# Nanobody swaps against a DUF1364 domain-containing protein

The target is a DUF1364 domain-containing protein from Pseudomonadota, possibly a single domain of it: MNPKLRQSARGRECTLRLAGACNRNPETTVLCHVKTGGMGRKCPDTAAFFGCSDCHSIYDRADSRWMDYGQDYLAAQALRALVETHEIWKTEGLLNA

The starting nanobody, numbered sequentially along the chain like the target: QVQLVESGGGLVQAGGSLRLSCAASGRTDRINLMGWFRQAQGKEREFVATIIPVSDKTYYTNSVKGRFTISRDDATNTVYLQMNSLKPEDTAIYYCAASRFISLKRLPDPSLYQYWGQGTQVTVSS

A model of the two together, with the target as the first chain:
């Protein structure tokens, strides 16, 4: 486990960038784990993206605005955000064996 | 809430070397980018080098690549600038800078950085 992946979200721009909701405030950015299914499963820190507080709350469905986007759209945007976040990790050498 | 203190400046002959240090104290958990700027007399403050603490990835302005090396000691929250093959053109006040934000397109932009040291003079004689 590489604890630097969680730390790497600090001060970063959100990669999810939900239209109309992203606050674009890097102070709020955290590591947001993708949803991969059933209750009780834990995603590794590599299955994640950088999310601002608003995008994170919507993606986790803690914010009712998720209904404005729908599950299919949010899943597609999370996949794009995951790829972008991984490119950052690769460029900075944060993906160690 | 963050204080940056530079040291290691001085007078050196062209071709010589100096090592600058910048010790960070206070709320250092908020620092996500650290680096060096310099200001020659009569000129604007210019970017020299920066390091991203979480990854140790480094960036340099073109005029110092191959001559200057930025590094960091994780245990002491101290950033160093090793300056080799110094030229009279490197004469300036060197400022340590730190930012809560990481923006690769804005690394040379002084407005990205919220915290600044008092500066240390580097003078390179011909």
């Amino acid at each position: 486990m590489n604890p630097k992946l969680r730390q790497s979200a600090r001060g970063r721009e959100c990669t999810l960038r939900l239209a109309g909701a992203c606050n674009r405030n890097p102070e709020t950015t955290v590591l947001c784990h993708v949803k991969t299914g059933g209750m009780g499963r834990k995603c590794p820190d590599t299955a994640a993206f950088f999310g601002c507080s608003d995008c994170h709350s919507i993606y986790d469905r803690a914010d009712s605005r998720w209904m404005d986007y729908g599950q299919d759209y949010l899943a597609a945007q999370a996949l794009r955000a995951l790829v972008e976040t991984h490119e950052i990790w690769k460029t900075e050498g944060l993906l160690n064996a | 809430q963050v204080q940056l203190v530079e040291s290691g400046g001085g007078l050196v002959q062209a071709g010589g070397s100096l090592r600058l240090s910048c010790a960070a104290s206070g709320r250092t958990d908020r620092i996500n980018l650290m680096g060096w700027f310099r200001q020659a007399q009569g000129k604007e403050r210019e970017f020299v080098a920066t390091i991203i603490p979480v990854s140790d990835k480094t960036y340099y302005t073109n005029s110092v690549k191959g001559r200057f090396t930025i590094s960091r000691d994780d245990a002491t929250n101290t950033v160093y600038l090793q300056m080799n093959s110094l030229k009279p053109e490197d004469t300036a006040i060197y400022y340590c800078a730190a930012s809560r934000f990481i923006s690769l397109k804005r690394l040379p932009d002084p407005s990205l950085y919220q915290y600044w040291g008092q500066g240390t003079q580097v003078t390179v004689s011909s």

All structures and outcomes here are computed predictions about the interface, and none is measured.

## The CDR2 tip and the CDR1 edge

Q: Binder Val54 in CDR2 rests against target Lys4, Gln7 and Ser8, while Phe101 in CDR3 lies on target Pro26 and Glu27. What happens with Val54Gly and Phe101Tyr together?

A: Predicted binding is much weaker, and the model finds no reliable placement. Glycine removes the side chain that covers the target helix, which is a plausible cause, but the tyrosine's effect cannot be separated from it.

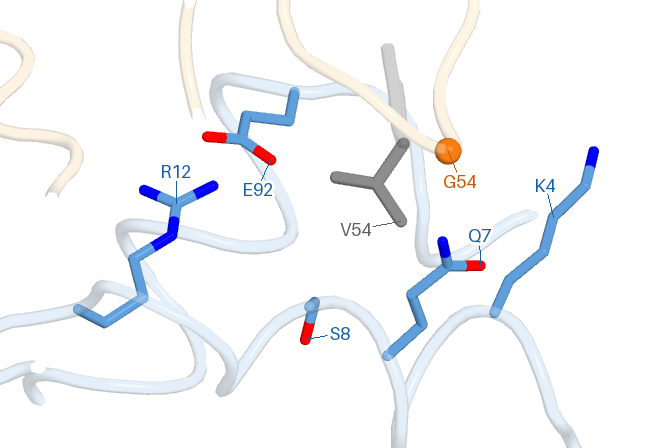
Val54Gly near target Lys4, Gln7 and Ser8, with the old side chain gray, the new one orange and target residues blue. Only one of the repeated predictions is pictured each time, with dashes for its possible hydrogen bonds; only those that persist from model to model count as bonds in the text.

Q: Binder Asp29 in CDR1 makes a backbone hydrogen bond with target Arg10. How does Asp29Ile fare?

A: This mutant is far less likely to bind, by the model, and its pose is uncertain. A branched, hydrophobic side chain may suit this polar edge poorly or disturb the loop.

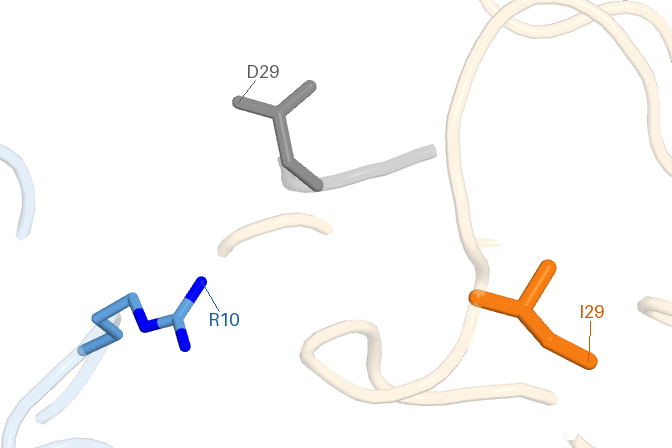
Asp29Ile beside target Arg10, with the mutant overlaid on the earlier pose.

Q: Binder Ile52 in CDR2 only grazes target Arg12 and Glu92. What does Ile52Met do?

A: The predicted effect is negative. Methionine packs against Glu92 and binder Asn32 gains a hydrogen bond to target Arg10, but binder Val54 loses touch with target Ser8. Replacing isoleucine's branched shape may shift the loop tip.

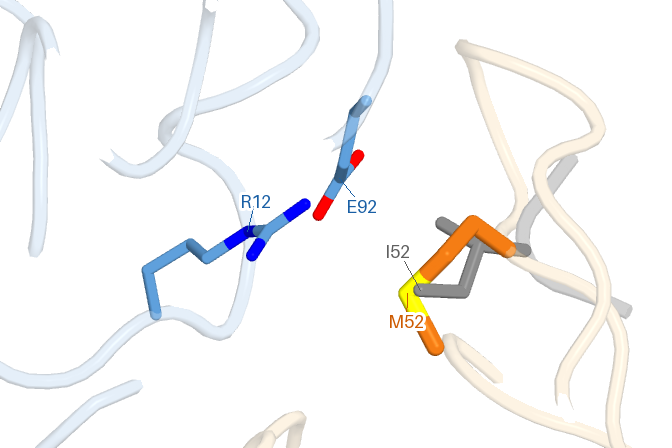
Ile52Met with target Arg12 and Glu92.

Q: What about Asp29Ser, at the binder position that hydrogen-bonds with target Arg10?

A: Predicted binding is about the same, although serine makes no lasting target contact. Both the hydrogen bond and the negative charge appear dispensable, so the trouble with isoleucine probably lies in its own shape or hydrophobicity.

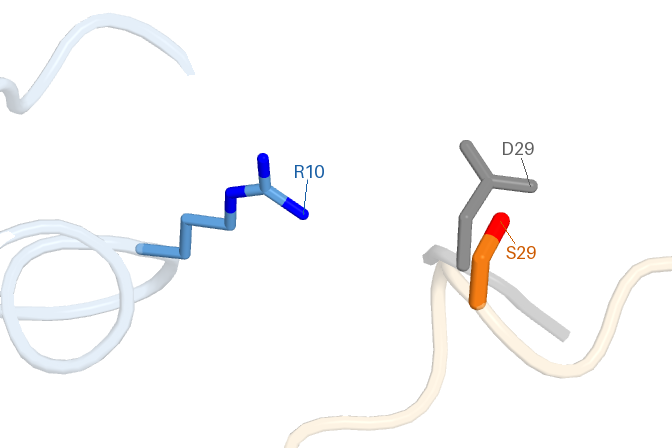
Asp29Ser beside target Arg10.

## Around target Glu92 and Glu27

Q: Binder Ser55 in CDR2 hydrogen-bonds to target Glu92 and nestles against it and Leu94. Arg100 in CDR3 forms a salt bridge with target Glu27. What follows from Ser55Thr with Arg100Lys?

A: The modelled interaction gets much weaker, with no dependable pose. Both swaps preserve the chemistry but alter the geometry: threonine adds a methyl group, and lysine lacks arginine's broad, flat charged end. Either or both could be responsible.

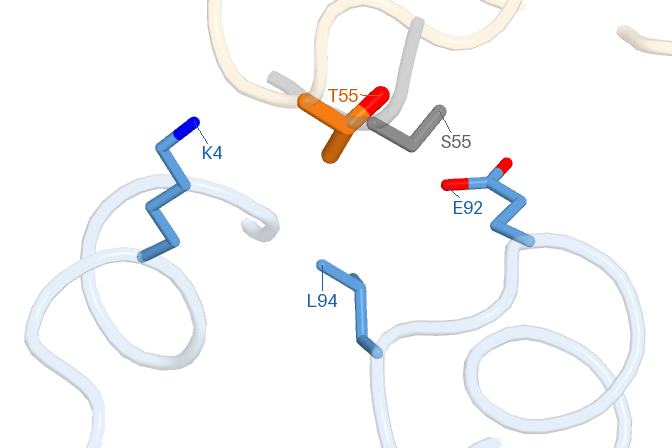
Ser55Thr near target Lys4, Glu92 and Leu94.

Q: Binder Phe101 covers target Pro26 and Glu27. How does Phe101Gln compare?

A: The predicted effect is neutral. Glutamine keeps the Pro26 contact, while binder Arg100 now packs against Glu27 and binder Asp29 loses its hydrogen bond with target Arg10. An aromatic ring seems unnecessary at 101.

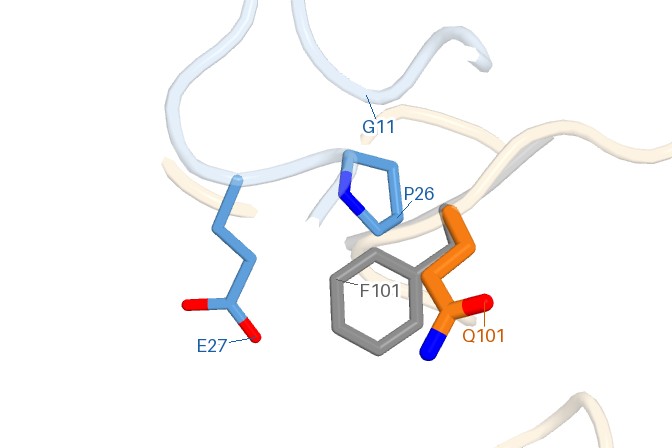
Phe101Gln with target Gly11, Pro26 and Glu27.

Q: Binder Val54 sits on the helix bearing target Lys4, Gln7 and Ser8. What is the effect of Val54Asn?

A: The mutant is predicted to bind far worse and cannot be placed with confidence. Asparagine is similar in size but polar and differently shaped. Together with the glycine mutant, this suggests that the spot favors a compact hydrophobic side chain despite its polar neighbors.

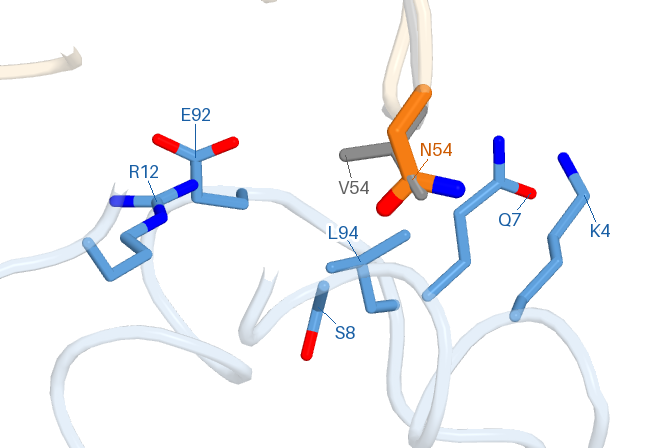
Val54Asn among target Lys4, Gln7, Ser8, Arg12, Glu92 and Leu94.

Q: Binder Lys57 in CDR2 leans on target Glu92, and Phe101 on target Pro26 and Glu27. What do Lys57Leu and Phe101Ile do together?

A: The modelled interaction is essentially unchanged. Both new residues touch the same partners as before. Unless the effects cancel, Lys57 probably contributes more through its carbon chain than its charge, and 101 again accepts a nonaromatic residue.

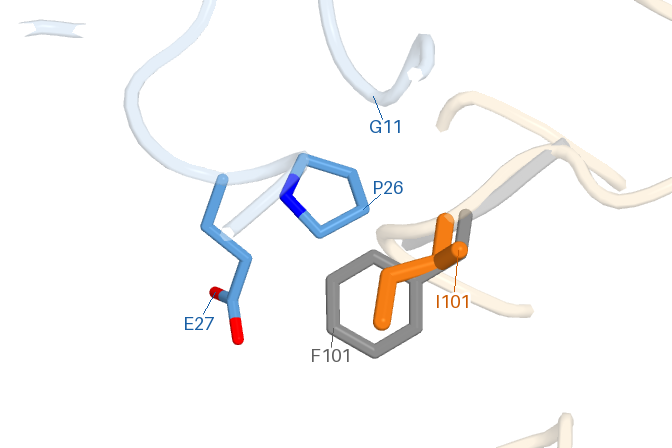
Phe101Ile with target Gly11, Pro26 and Glu27.

Q: Binder Ser55 hydrogen-bonds to the acidic target Glu92. How does Ser55Lys fare?

A: Predicted binding is far weaker, and no convincing complex emerges. Lysine could in principle pair with glutamate, but its long chain probably does not fit where serine sits.

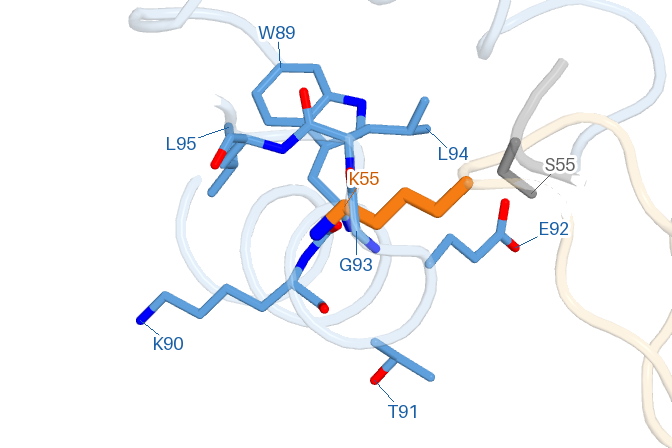
Ser55Lys overlaid on the earlier pose, near target Thr91, Glu92 and Leu94.

Q: Binder Ser55 also touches the hydrophobic target Leu94. What about Ser55Met?

A: The predicted effect is strongly negative, again without a trustworthy pose. Methionine adds bulk and removes the hydroxyl. Since charged and nonpolar replacements fare alike, limited room and the lost hydrogen bond are the likely reasons.

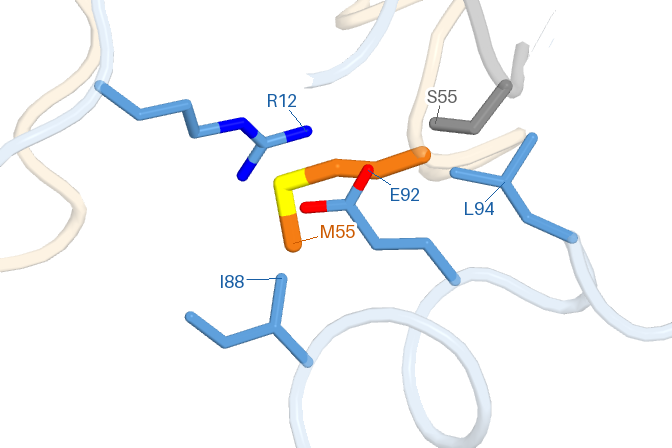
Ser55Met overlaid on the earlier pose, near target Arg12, Ile88, Glu92 and Leu94.

Q: Binder Ile52 brushes target Arg12 and Glu92. Ile102 in CDR3 packs against Arg12 and makes a backbone-to-backbone hydrogen bond with target Gly11. What comes of Ile52Leu with Ile102Phe?

A: By the model, this mutant is much less likely to bind, and its position is unresolved. A phenyl ring may crowd Arg12 and pull the backbones apart, though the leucine may contribute too.

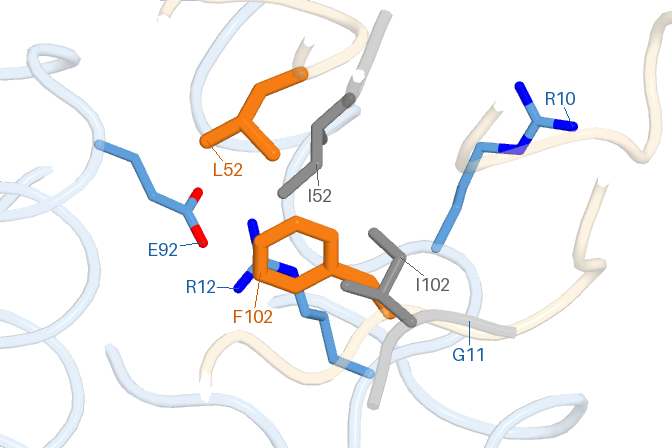
Ile102Phe and Ile52Leu with target Arg10, Gly11, Arg12 and Glu92.

## Loop positions at the rim

Q: Binder Pro53 in CDR2 has no consistent contact with the target. What does Pro53Val do?

A: The mutant is predicted to bind better and becomes the current lead. Valine makes no steady contact either, but binder Ile52 now packs against target Glu92, Lys57 reaches target Thr91, and Ser103 hydrogen-bonds to target Glu13. Removing proline's backbone constraint may let the loop settle more closely.

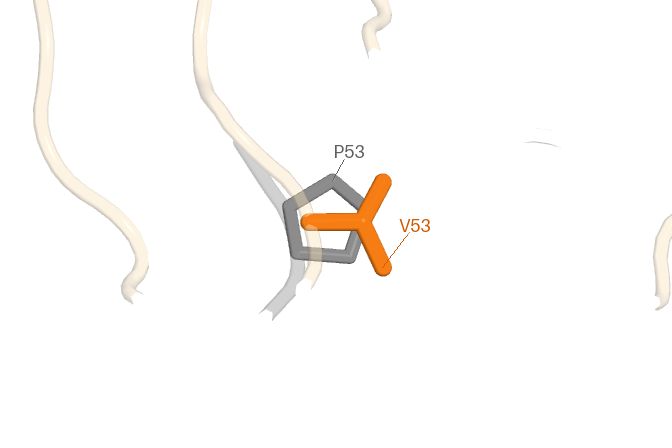
Pro53Val, with no target residue near enough to be drawn.

Q: Binder Arg30 in CDR1 only skims target Glu27, and Pro108 in CDR3 makes no regular contact. How does the current lead respond to Arg30Ser with Pro108Gly?

A: Predicted binding is stronger, and both swaps are carried forward. Neither new residue holds a target contact, so the contacts do not explain the gain, and neither swap can be credited alone.

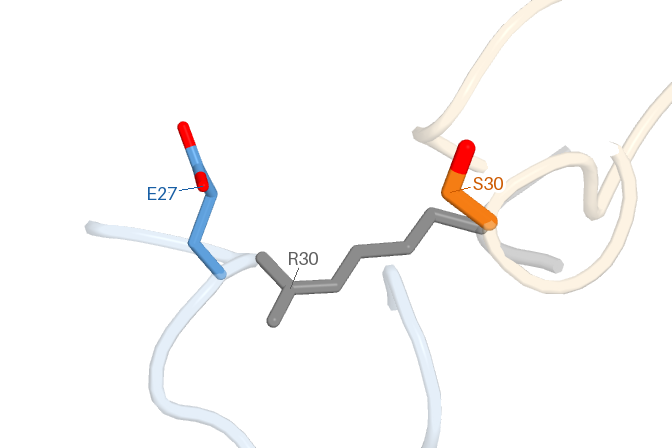
Arg30Ser near target Glu27.

## CDR2 and CDR3 beside target Glu92 and Glu13

Q: Binder Ser55 hydrogen-bonds to target Glu92, and Lys57 lies along target Thr91 and Glu92. What is the result of Ser55Asn with Lys57Arg?

A: The modelled interaction gets far weaker than the current lead's, and the pose becomes unreliable. Asparagine can hydrogen-bond but is larger than serine, which fits the idea of a cramped site. Arginine's share is unknown.

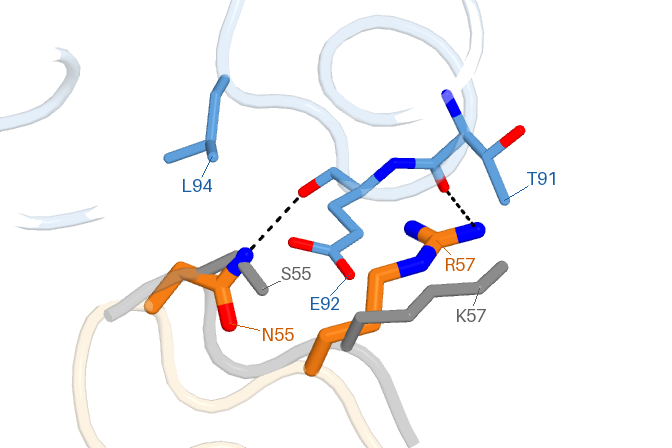
Ser55Asn and Lys57Arg with target Thr91, Glu92 and Leu94.

Q: Binder Ser103 in CDR3 hydrogen-bonds to target Glu13. How does Ser103Tyr fare?

A: The predicted effect is positive, making this mutant the current lead. Tyrosine gives up the hydrogen bond and lies across Glu13 and Pro26. Binder Arg100 also packs against target Glu27, and Leu104 reaches target Ile88. The broad ring probably covers surface that serine leaves exposed, and proline is a good partner for aromatic rings.

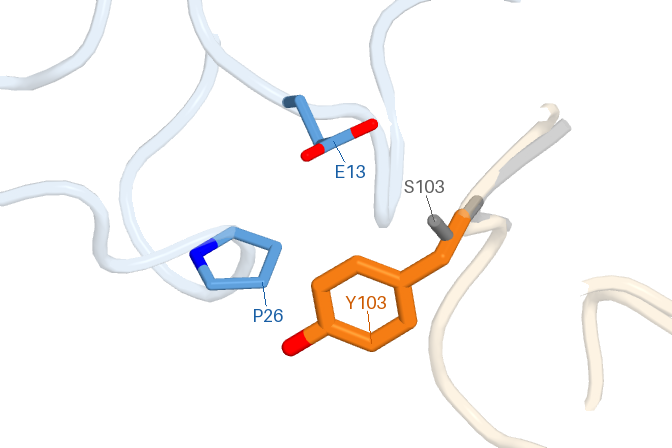
Ser103Tyr with target Glu13 and Pro26.

Q: In the current lead, binder Ile52 packs against target Glu92. What happens with Ile52Glu?

A: It is predicted to bind much worse, with no settled pose. A negative charge beside Glu92 is probably repelled and costly to bury, even with target Arg12 nearby.

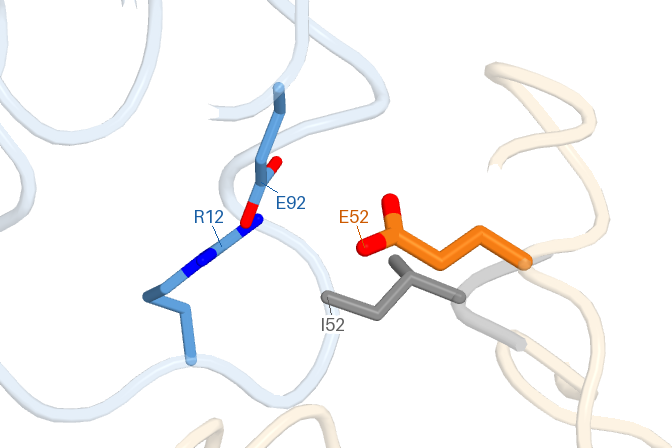
Ile52Glu with target Arg12 and Glu92.

Q: And Ile52Leu on its own, in place of the isoleucine touching target Glu92?

A: Predicted binding is weaker. Leucine keeps that contact and binder Asn32 gains a hydrogen bond to target Arg10, but binder Tyr103 slips off target Pro26. As with methionine, hydrophobicity alone seems insufficient, and isoleucine's branching near the backbone may matter. The drop is smaller than in the earlier pairing with Ile102Phe, which casts suspicion on the phenylalanine, although the backgrounds differ.

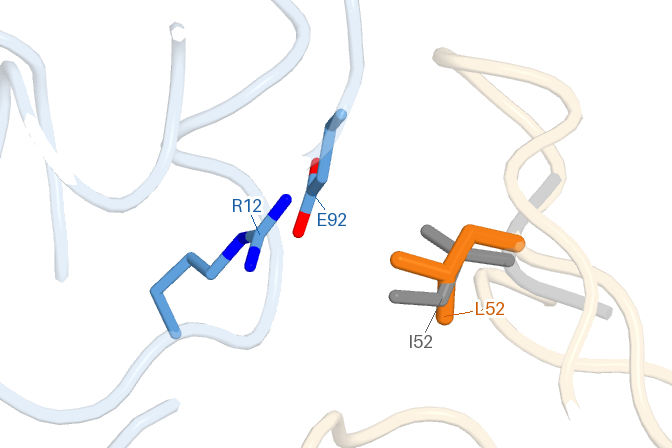
Ile52Leu with target Arg12 and Glu92.

Q: Binder Lys57 contacts target Thr91 and Glu92, while Tyr103 spans target Glu13 and Pro26. What do Lys57Tyr and Tyr103His do together?

A: This mutant is less likely to bind, by the model. Tyr57 keeps lysine's partners. His103 touches and hydrogen-bonds to Glu13 but misses Pro26, and binder Arg100 loses its packing against target Glu27. Histidine, like serine, may cover too little surface, though the swap at 57 could also play a part.

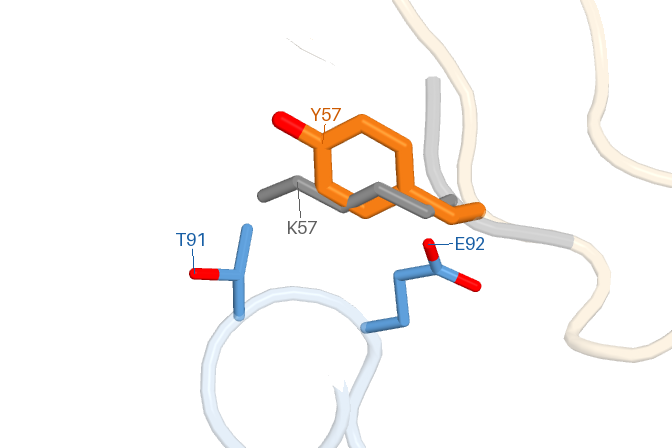
Lys57Tyr with target Thr91 and Glu92.

## What the target wants from a binder

The best design carries Arg30Ser, Pro53Val, Ser103Tyr and Pro108Gly. It is predicted to bind far better than the start, with a confidently modelled interface.

Its sequence: QVQLVESGGGLVQAGGSLRLSCAASGRTDSINLMGWFRQAQGKEREFVATIIVVSDKTYYTNSVKGRFTISRDDATNTVYLQMNSLKPEDTAIYYCAASRFIYLKRLGDPSLYQYWGQGTQVTVSS

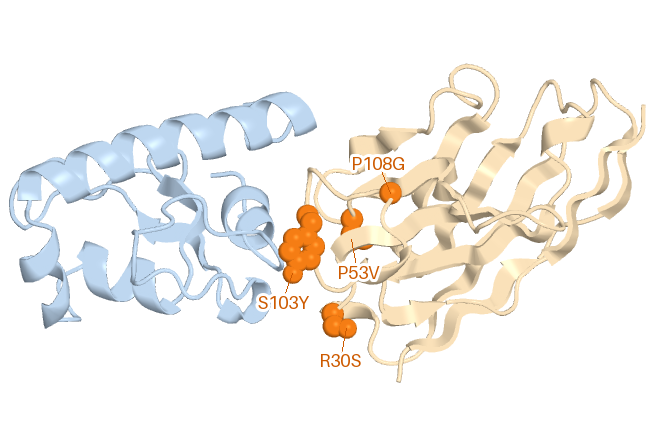
The final complex, with the target pale blue, the binder pale orange and side chains that differ from the start as orange spheres.

In binder CDR2, the predictions favor close shape matching. Ile52 suits target Glu92 better than methionine or leucine does. Compact, hydrophobic Val54 packs against target Gln7 and Ser8 and, in the final design, makes a backbone hydrogen bond with target Lys4. Small Ser55 hydrogen-bonds to Glu92 beside target Leu94. Position 53 does better as valine than proline, while 57 appears to need mainly a chain that can lie against the target helix.

In binder CDR3, they favor a large aromatic residue at 103, spanning target Glu13 and Pro26, with Leu104 against target Ile88. Arg100, paired with target Glu27, and Ile102, held against target Gly11 and Arg12, are best kept, though neither is changed in isolation. Position 101 is tolerant, accepting glutamine or isoleucine. In CDR1, Asn32 rests on target Arg10, and 29 accepts aspartate or serine.

The predictions argue against anything larger than serine at binder position 55, asparagine and probably glycine at 54, a negative charge at 52, isoleucine at 29 and, less certainly, an aromatic ring at 102.